Q: Which surface of its target does this nanobody cover?

The target, an acyl carrier protein from Methylosinus: MIDLVRQAIDEHGRLSAPARELGVNSDLYELGLTSFAAVRIMLALENAYGVQFPEHMLRRRNFASIGAIVACLRELERKVAA

The starting nanobody: QVQLQESGGGLVQAGGSLRLSCAASGSISSFLSMGWYRQAPGKQRELVAHSYSNGDTIYADSVKGRFTISRDNAKNTVYLQMNSLKPEDTAVYYCNAITEVNSDVWGMYWGQGTQVTVSS

In silico complex, binder last:
Amino acid sequence: MIDLVRQAIDEHGRLSAPARELGVNSDLYELGLTSFAAVRIMLALENAYGVQFPEHMLRRRNFASIGAIVACLRELERKVAA
Amino acid sequence: QVQLQESGGGLVQAGGSLRLSCAASGSISSFLSMGWYRQAPGKQRELVAHSYSNGDTIYADSVKGRFTISRDNAKNTVYLQMNSLKPEDTAVYYCNAITEVNSDVWGMYWGQGTQVTVSS
Repeated sequence: MIDLVRQAIDEHGRLSAPARELGVNSDLYELGLTSFAAVRIMLALENAYGVQFPEHMLRRRNFASIGAIVACLRELERKVAA
Repeated sequence: QVQLQESGGGLVQAGGSLRLSCAASGSISSFLSMGWYRQAPGKQRELVAHSYSNGDTIYADSVKGRFTISRDNAKNTVYLQMNSLKPEDTAVYYCNAITEVNSDVWGMYWGQGTQVTVSS
């Protein structure tokens, strides 16, 4: 999961550093992430995992770090499994 | 505050084509992307295609090469050209728009859906 999230950040994030060099809690917005790029990452992850982010997850803080994104994806996978 | 109106659905034979349209109206501050999801009976709703405000696109693997999304920014309208249709494309197609409401919150808007039925 984390490797795919790092790949989506590299492909769509337009950040100043490669995602492999980021800590799980590194602030992506400080590294140049825009709301536009965050939506691109979100849609790429929906496509890759076959999930859909609900409207309540469409918050800036949920895309602020690799860890935040992974937590959202794990919640979505648990809802599908239930 | 944003209203999405789909049109262009219908019944078509396998191998045929349809073109969907979605017009946005209402209070619009800024669109980040517009596109389409679909939901077949008994299945989860899935991404079909999205067009970003800069003209870049994303497609589901199942539709790549057959569907083309395009956008008319002057009309706040997105189109989905669906070619080489297959029975598995049968679903309700929903227009979707993603906006930036403020610096912390993004909005998600949906149309009412338009039925696409592909007969074998």

A: It covers a helix running from the target's S35 to N47, with hydrophobic F36, V39 and L43 exposed, and the neighbouring stretch from Q52 to R60. The binder's CDR2 lies over the helix, CDR3 reaches across to that second stretch, and framework residues line one edge. Numbering is sequential along each chain, with no antibody scheme. All structures and binding effects here are computed estimates, not measurements.

Q: The starting design is our first reference, and every mutation is in the binder. In CDR3, I98 rests on the target's V39 and L43, while S103 grazes its R60. What would you expect I98→V + S103→G to do to binding?

A: Probably weaken it, so the reference stays. Valine keeps the target's V39 but no longer reaches L43, and the binder's W106 loses a hydrogen bond to the target's S35. New salt bridges elsewhere apparently fail to compensate. The shorter side chain may be responsible, though glycine could also loosen the loop.

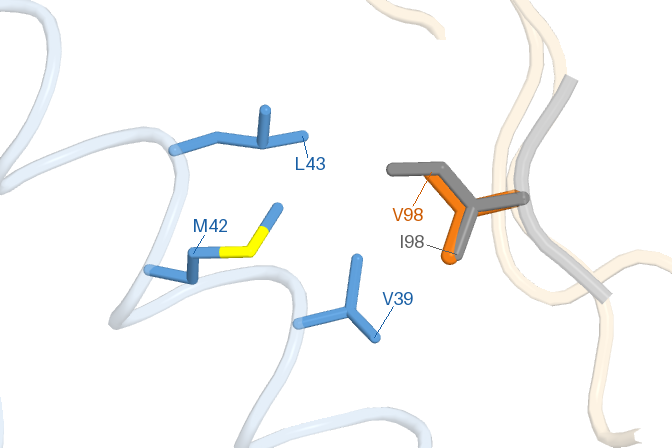
I98→V beside the target's V39, M42 and L43, with the old side chain gray, the new one orange and target residues blue. The close-ups each come from a single predicted structure, whose polar contacts are dashed; the text counts only contacts that most of the models share.

Q: The binder's M108, also in CDR3, lies against the target's E55 and L58. How should S103→E + M108→S rank against the reference?

A: Level with it in the predictions, so neither is kept. Glutamate still only skims the target's R60, and serine gives up most of methionine's packing, at no evident net cost.

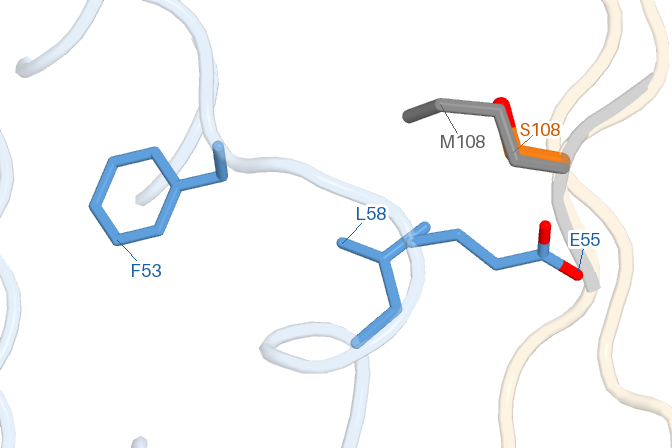
M108→S near the target's F53, E55 and L58.

Q: The binder's D104 makes a backbone-to-backbone hydrogen bond with the target's R60. Is S103→D + D104→T an improvement?

A: No, it is predicted to be on par, and the reference stands. Threonine keeps the bond, as one might expect when only main-chain atoms are involved. Aspartate at 103 stays peripheral.

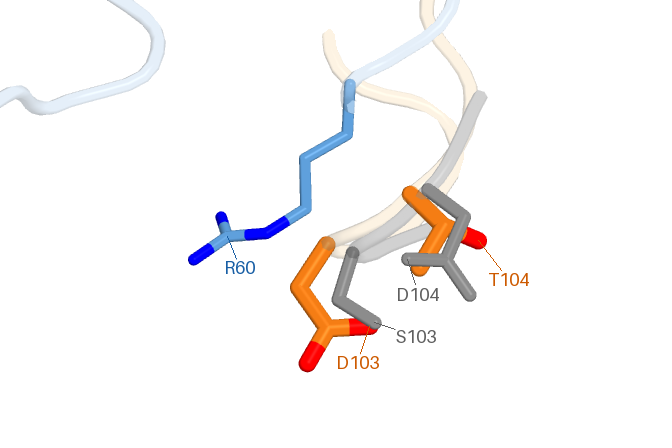
S103→D + D104→T beside the target's R60.

Q: Return to I98, on the target's V39 and L43, and to S103. Is I98→L + S103→N better, worse or a tie?

A: A predicted tie, so nothing changes. Leucine keeps the target's L43 and lets go of V39, the reverse of valine. That suggests L43 is the more valuable contact, although the accompanying mutations differ.

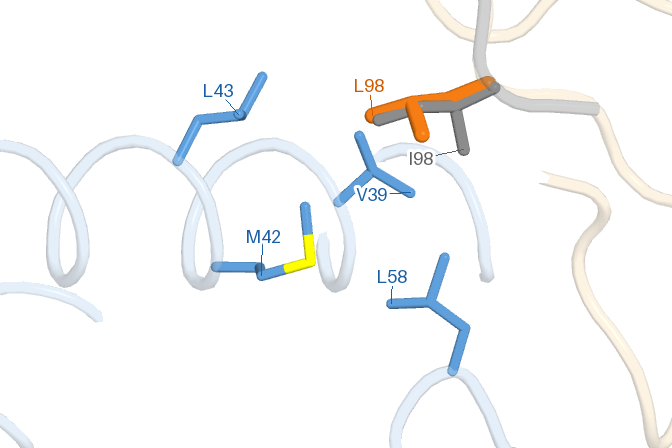
I98→L among the target's V39, M42, L43 and L58.

Q: In CDR2, S53 brushes the target's F36, and in CDR3, V105 leans on its R59. What should S53→P + V105→R do to binding?

A: Probably strengthen it, making this the new reference. Proline settles against the target's F36, taking over from the binder's N54, and a nonpolar ring suits that aromatic surface. Arginine still lies along the target's R59 despite their like charges. Proline is the easier explanation, but the two effects cannot be separated.

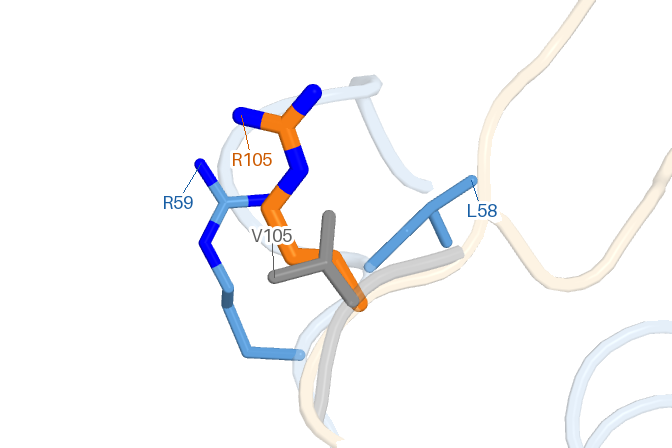
V105→R beside the target's L58 and R59.

Q: In CDR3, E100 hydrogen-bonds to the target's S35, and D104 holds the backbone of its R60. Where does E100→S + D104→P rank?

A: Below the reference, by prediction, so it is dropped. Proline preserves the backbone bond, but the short serine has no lasting contact with the target. The binder's W106 also loses its bond to the target's S35, and M108 loses a backbone bond to the target's E55. Lost anchoring or a proline-stiffened loop could each contribute.

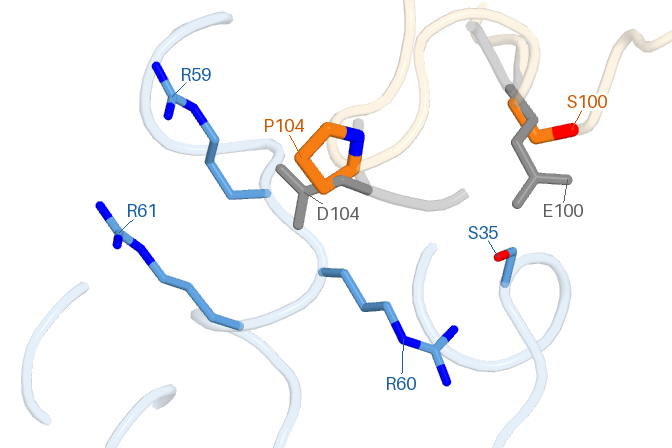
E100→S + D104→P with the target's S35, R59, R60 and R61.

Q: S33 in CDR1 sits at the fringe of the target's V39 and L43. Does S33→A + E100→Q, which again replaces the partner of the target's S35, improve on the reference?

A: No, it is modelled as on par and is not kept. Alanine stays at the fringe, and glutamine retains the hydrogen bond. Reach and bonding ability seem to matter more than charge at 100.

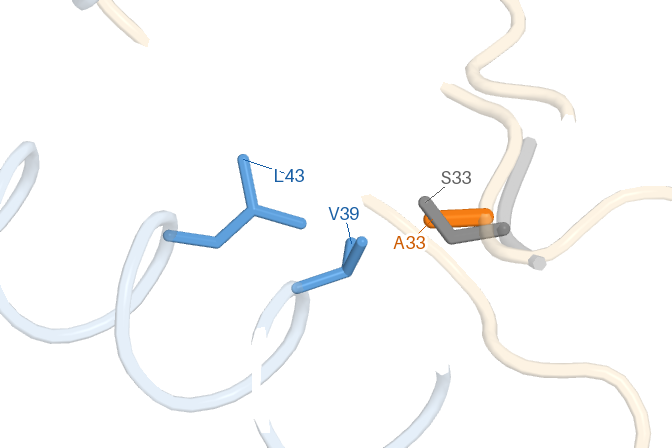
S33→A near the target's V39 and L43.

Q: The binder's R105 lies along the target's R59. Its W106 touches the target's S35, A38, V39, L58 and F63, with a hydrogen bond to S35 and a backbone bond to L58. How would you tag R105→E + W106→L?

A: Better in the predictions, and it becomes the reference. Glutamate forms a salt bridge with the target's R59. Leucine keeps only the packing and backbone bond with the target's L58. The charge pairing may help, or the smaller side chain may seat the loop more comfortably.

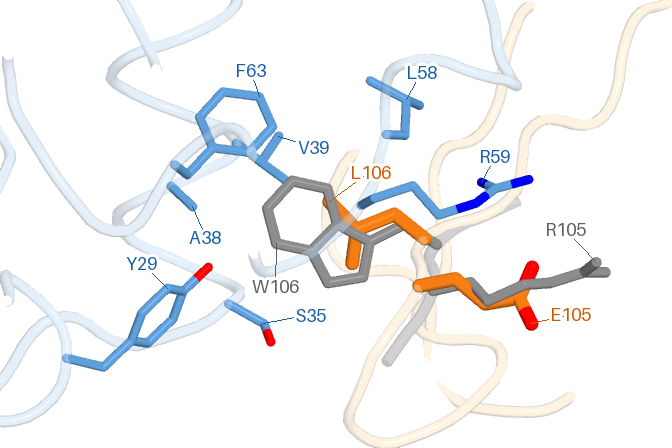
R105→E + W106→L amid the target's S35, A38, V39, L58, R59 and F63.

Q: In CDR1, L32 covers the target's S35, F36 and V39, next to the lightly engaged S33. What do you expect from L32→I + S33→Q?

A: Probably much weaker binding, so the reference holds. The complex has no reliable predicted arrangement, leaving no contacts to interpret. A branch near the backbone at 32 or extra bulk at 33 might fit poorly against the helix.

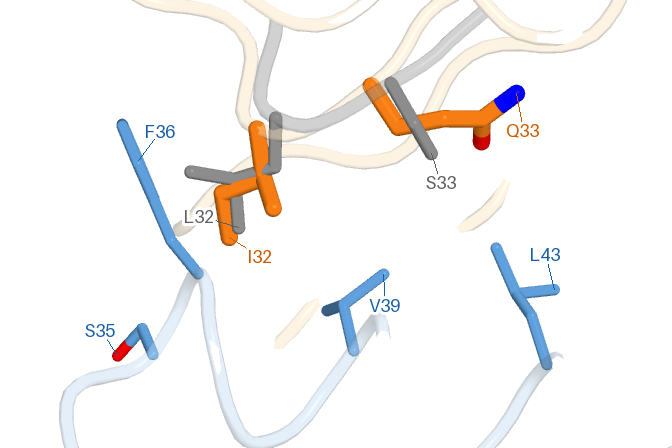
L32→I + S33→Q with the target's S35, F36, V39 and L43.

Q: The binder's L106 holds the target's L58, and G107 hardly meets its E55. How does L106→I + G107→H rank?

A: Below the reference, as computed, and it is set aside. Isoleucine adds contact with the target's V39. Histidine presses on the target's E55, while the binder's M108 stops packing there. Filling the space beside glycine may displace a useful neighbour, though neither mutation is isolated.

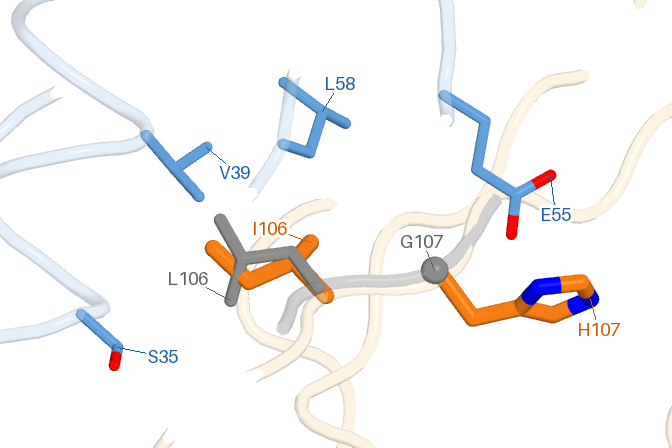
L106→I + G107→H near the target's S35, V39, E55 and L58.

Q: Alongside L106, the binder's M108 packs against the target's E55 and L58 and makes a backbone hydrogen bond to E55. Is L106→M + M108→N an improvement?

A: No, it is a predicted step backward, and the reference remains. Methionine at 106 extends to the target's F63. Asparagine touches both of the old partners but lacks the bond to E55. Losing that bond, or placing a polar amide against the target's L58, may outweigh the added reach.

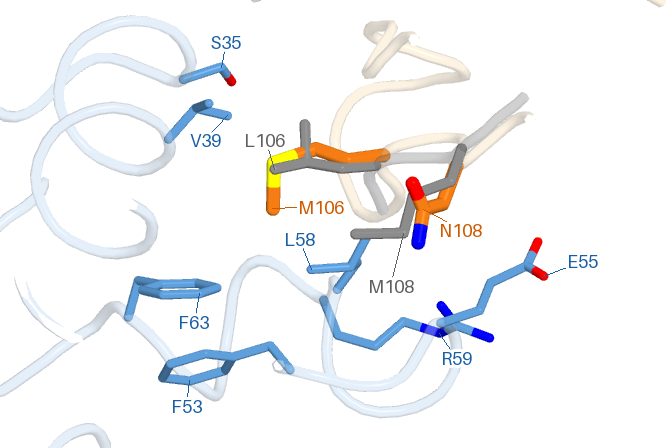
L106→M + M108→N among the target's V39, F53, E55, L58 and F63.

Q: Y52 in CDR2 spans the target's F36, R40 and L43, while G107 skirts its E55. Better, worse or tie for Y52→R + G107→K?

A: Worse, by prediction, so neither carries forward. Lysine pairs with the target's E55, but the binder's M108 loses its backbone bond there. Arginine gives up the target's L43 and brings positive charge near its R14 and R40, and the salt bridge from the binder's D56 to R40 disappears. One new ion pair seems poor compensation.

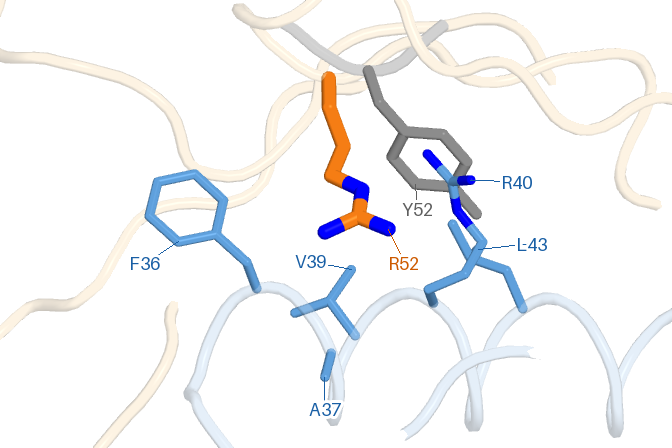
Y52→R beside the target's F36, V39, R40 and L43.

Q: The backbone of Y59 in CDR2 hydrogen-bonds to the target's N47, and the binder's E105 pairs with the target's R59. What would Y59→H + E105→R do?

A: Probably strengthen binding, and this is now the reference. Histidine has little contact with the target's N47, which instead gains a backbone bond from the binder's framework D61. Arginine trades the salt bridge for a like-charge neighbour, so that bridge appears dispensable. The rearrangement around N47 may help, but the contacts do not clearly explain the gain.

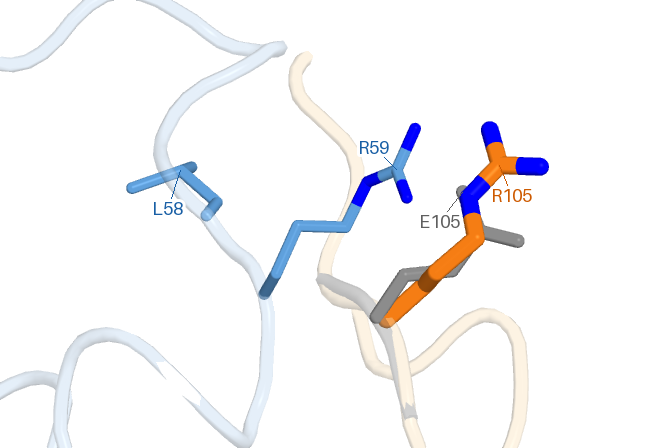
E105→R beside the target's L58 and R59.

Q: With the binder's R105 along the target's R59, and M108 on its E55 and L58, where does R105→E + M108→S rank?

A: Below the reference in the predictions, so it is not adopted. The salt bridge returns, but serine loses the backbone bond to the target's E55 and most of the packing. M108→S was part of a tie earlier, when that bond was not evident, so its cost may depend on how the loop sits.

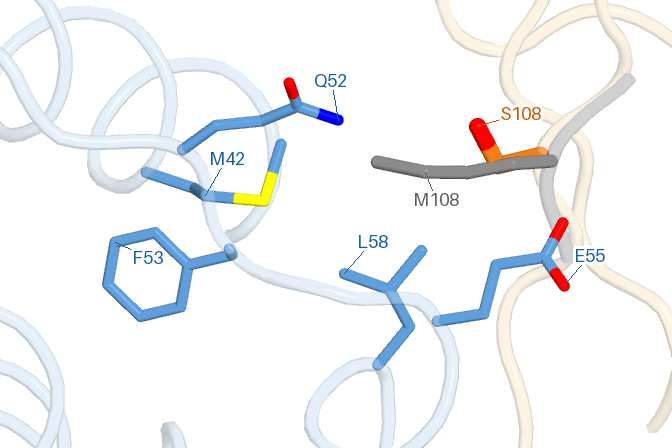
M108→S near the target's M42, Q52, F53, E55 and L58.

Q: N54 in CDR2 is just within reach of the target's R40. Is N54→D + M108→S, again replacing the methionine on the target's E55 and L58, an improvement?

A: No, it is modelled as a step backward, leaving the reference in place. Aspartate bridges to the target's R40, and the backbone bond to its N47 shifts from the binder's D61 to H59. Serine sheds the same contacts as before. Two setbacks sharing M108→S suggest that methionine now matters more than an extra salt bridge.

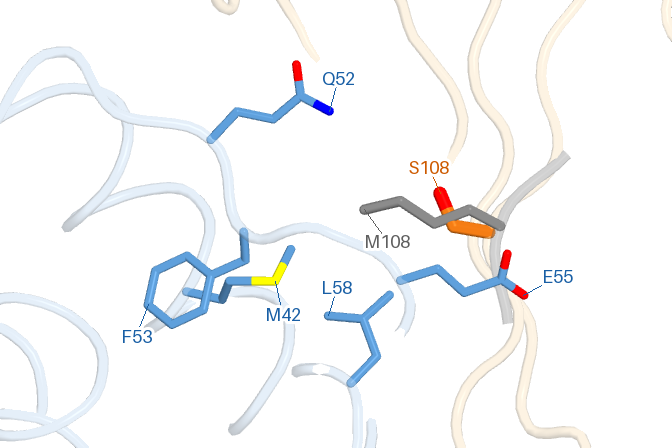
M108→S with the target's M42, Q52, F53, E55 and L58.

Q: The binder's S33 borders the target's V39 and L43, and L106 holds its L58. What is your tag for S33→Y + L106→R?

A: Far worse, as predicted, so both are discarded. Tyrosine reaches the target's L43. Arginine bonds to the target's S35 but loses the backbone link to L58. The binder's framework Y37 also comes away from the target's E46 and Q52, suggesting that bulk at 33 or charge at 106 shifts the whole nanobody.

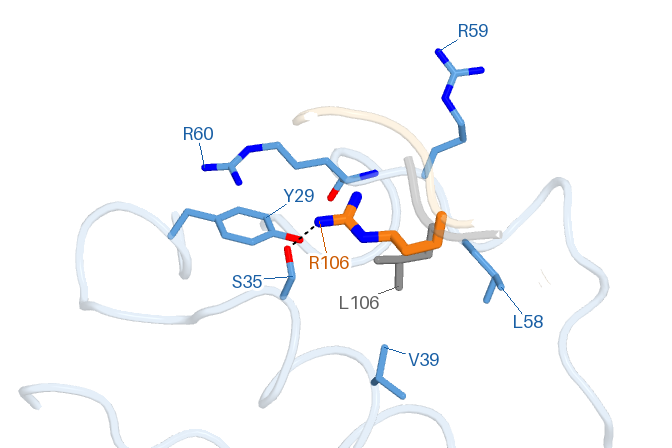
L106→R among the target's S35, V39, L58, R59 and R60.

Q: In CDR2, H50 touches the target's L43, and I58 covers its L43 and A44. What do you expect of H50→W + I58→F?

A: Probably a large loss of binding, so the reference is unchanged. Tryptophan stays on the target's L43, but phenylalanine moves to its N47, and the binder's D61 loses its bond there. Some framework packing goes too. Two enlarged side chains likely crowd this part of the helix.

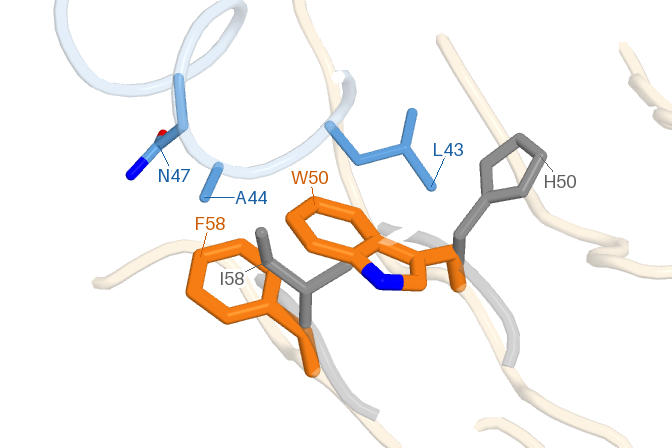
H50→W + I58→F beside the target's L43, A44 and N47.

Q: The binder's L32 lies over the target's S35, F36 and V39, and L106 over its L58. How should L32→W + L106→I rank?

A: Far below the reference, by prediction, and it is not kept. Tryptophan touches the same residues as leucine, and isoleucine adds the target's V39, while the binder's D61 loses its bond to the target's N47. The contacts hardly explain so large a drop, though the bulky ring may strain the fit.

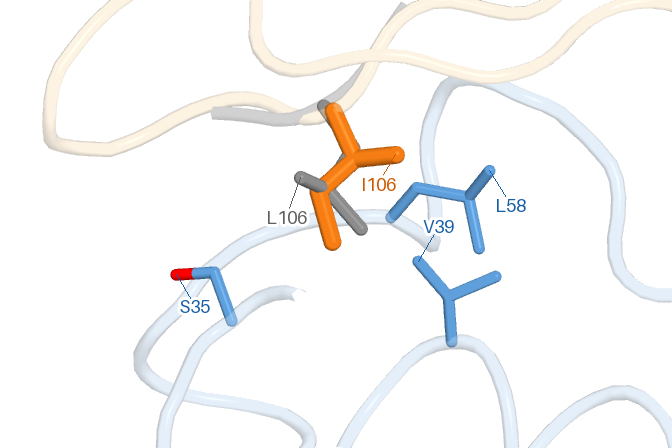
L106→I near the target's S35, V39 and L58.

Q: M34 in CDR1 has no persistent target contact, and L106 still holds the target's L58. Does M34→I + L106→I improve on the reference?

A: Yes, it is a predicted improvement and becomes the reference. I106 joins the target's V39 to L58 while keeping the backbone bond, and the binder's I98 regains packing on the target's L43. I34 stays out of contact, so any effect is presumably indirect. This hints that the earlier setbacks with L106→I came from its companion mutations, though it is never tested alone.

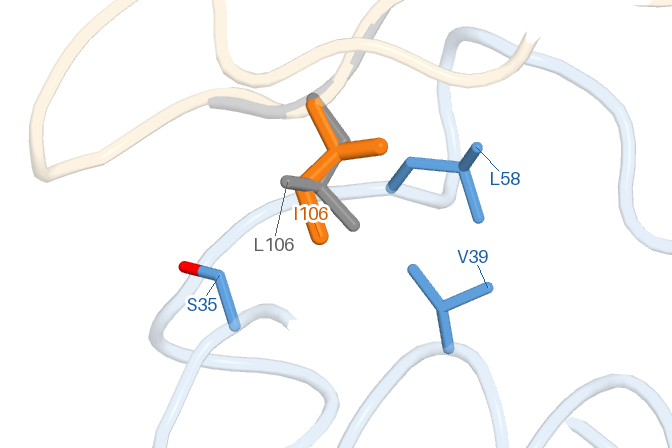
L106→I with the target's S35, V39 and L58.

Q: Which design is best overall?

A: That last one, carrying M34→I + S53→P + Y59→H + V105→R + W106→I. It is predicted to bind far better than the start, with a confidently modelled interface.

Its sequence: QVQLQESGGGLVQAGGSLRLSCAASGSISSFLSIGWYRQAPGKQRELVAHSYPNGDTIHADSVKGRFTISRDNAKNTVYLQMNSLKPEDTAVYYCNAITEVNSDRIGMYWGQGTQVTVSS

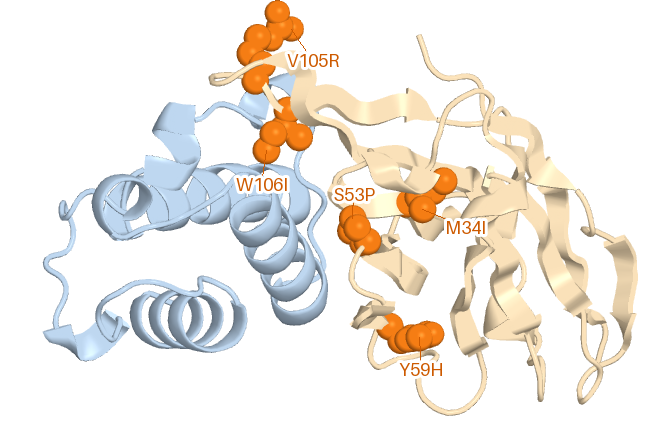
The whole final complex, with the target pale blue, the binder pale orange and side chains that differ from the start as orange spheres.

Q: What does this target want from a binder?

A: The predictions favor close-fitting cover for the target's F36, V39 and L43: leucine at binder position 32, proline at 53, isoleucine or leucine at 98, and H50, Y52 and I58 left in place. Along CDR3, they favor a medium, branched hydrophobic residue at 106, glycine at 107 and methionine at 108, preserving backbone bonds to the target's E55, L58 and R60.

Polar contacts frame that core. The target's S35 suits glutamate or glutamine at binder position 100, and its R40 pairs with the binder's D56. The binder's Y37, R45 and D61 hold the target's E46, Q52 and N47, respectively. Position 103 seems tolerant of polar residues, and both arginine and glutamate at 105 appear in improved designs.

The predictions disfavor designs with added bulk at binder positions 32, 33, 50, 58 or 107, arginine at 52 or 106, or salt bridges gained at the expense of packing and backbone bonds. Because the mutations come in pairs, each single-position preference remains an inference.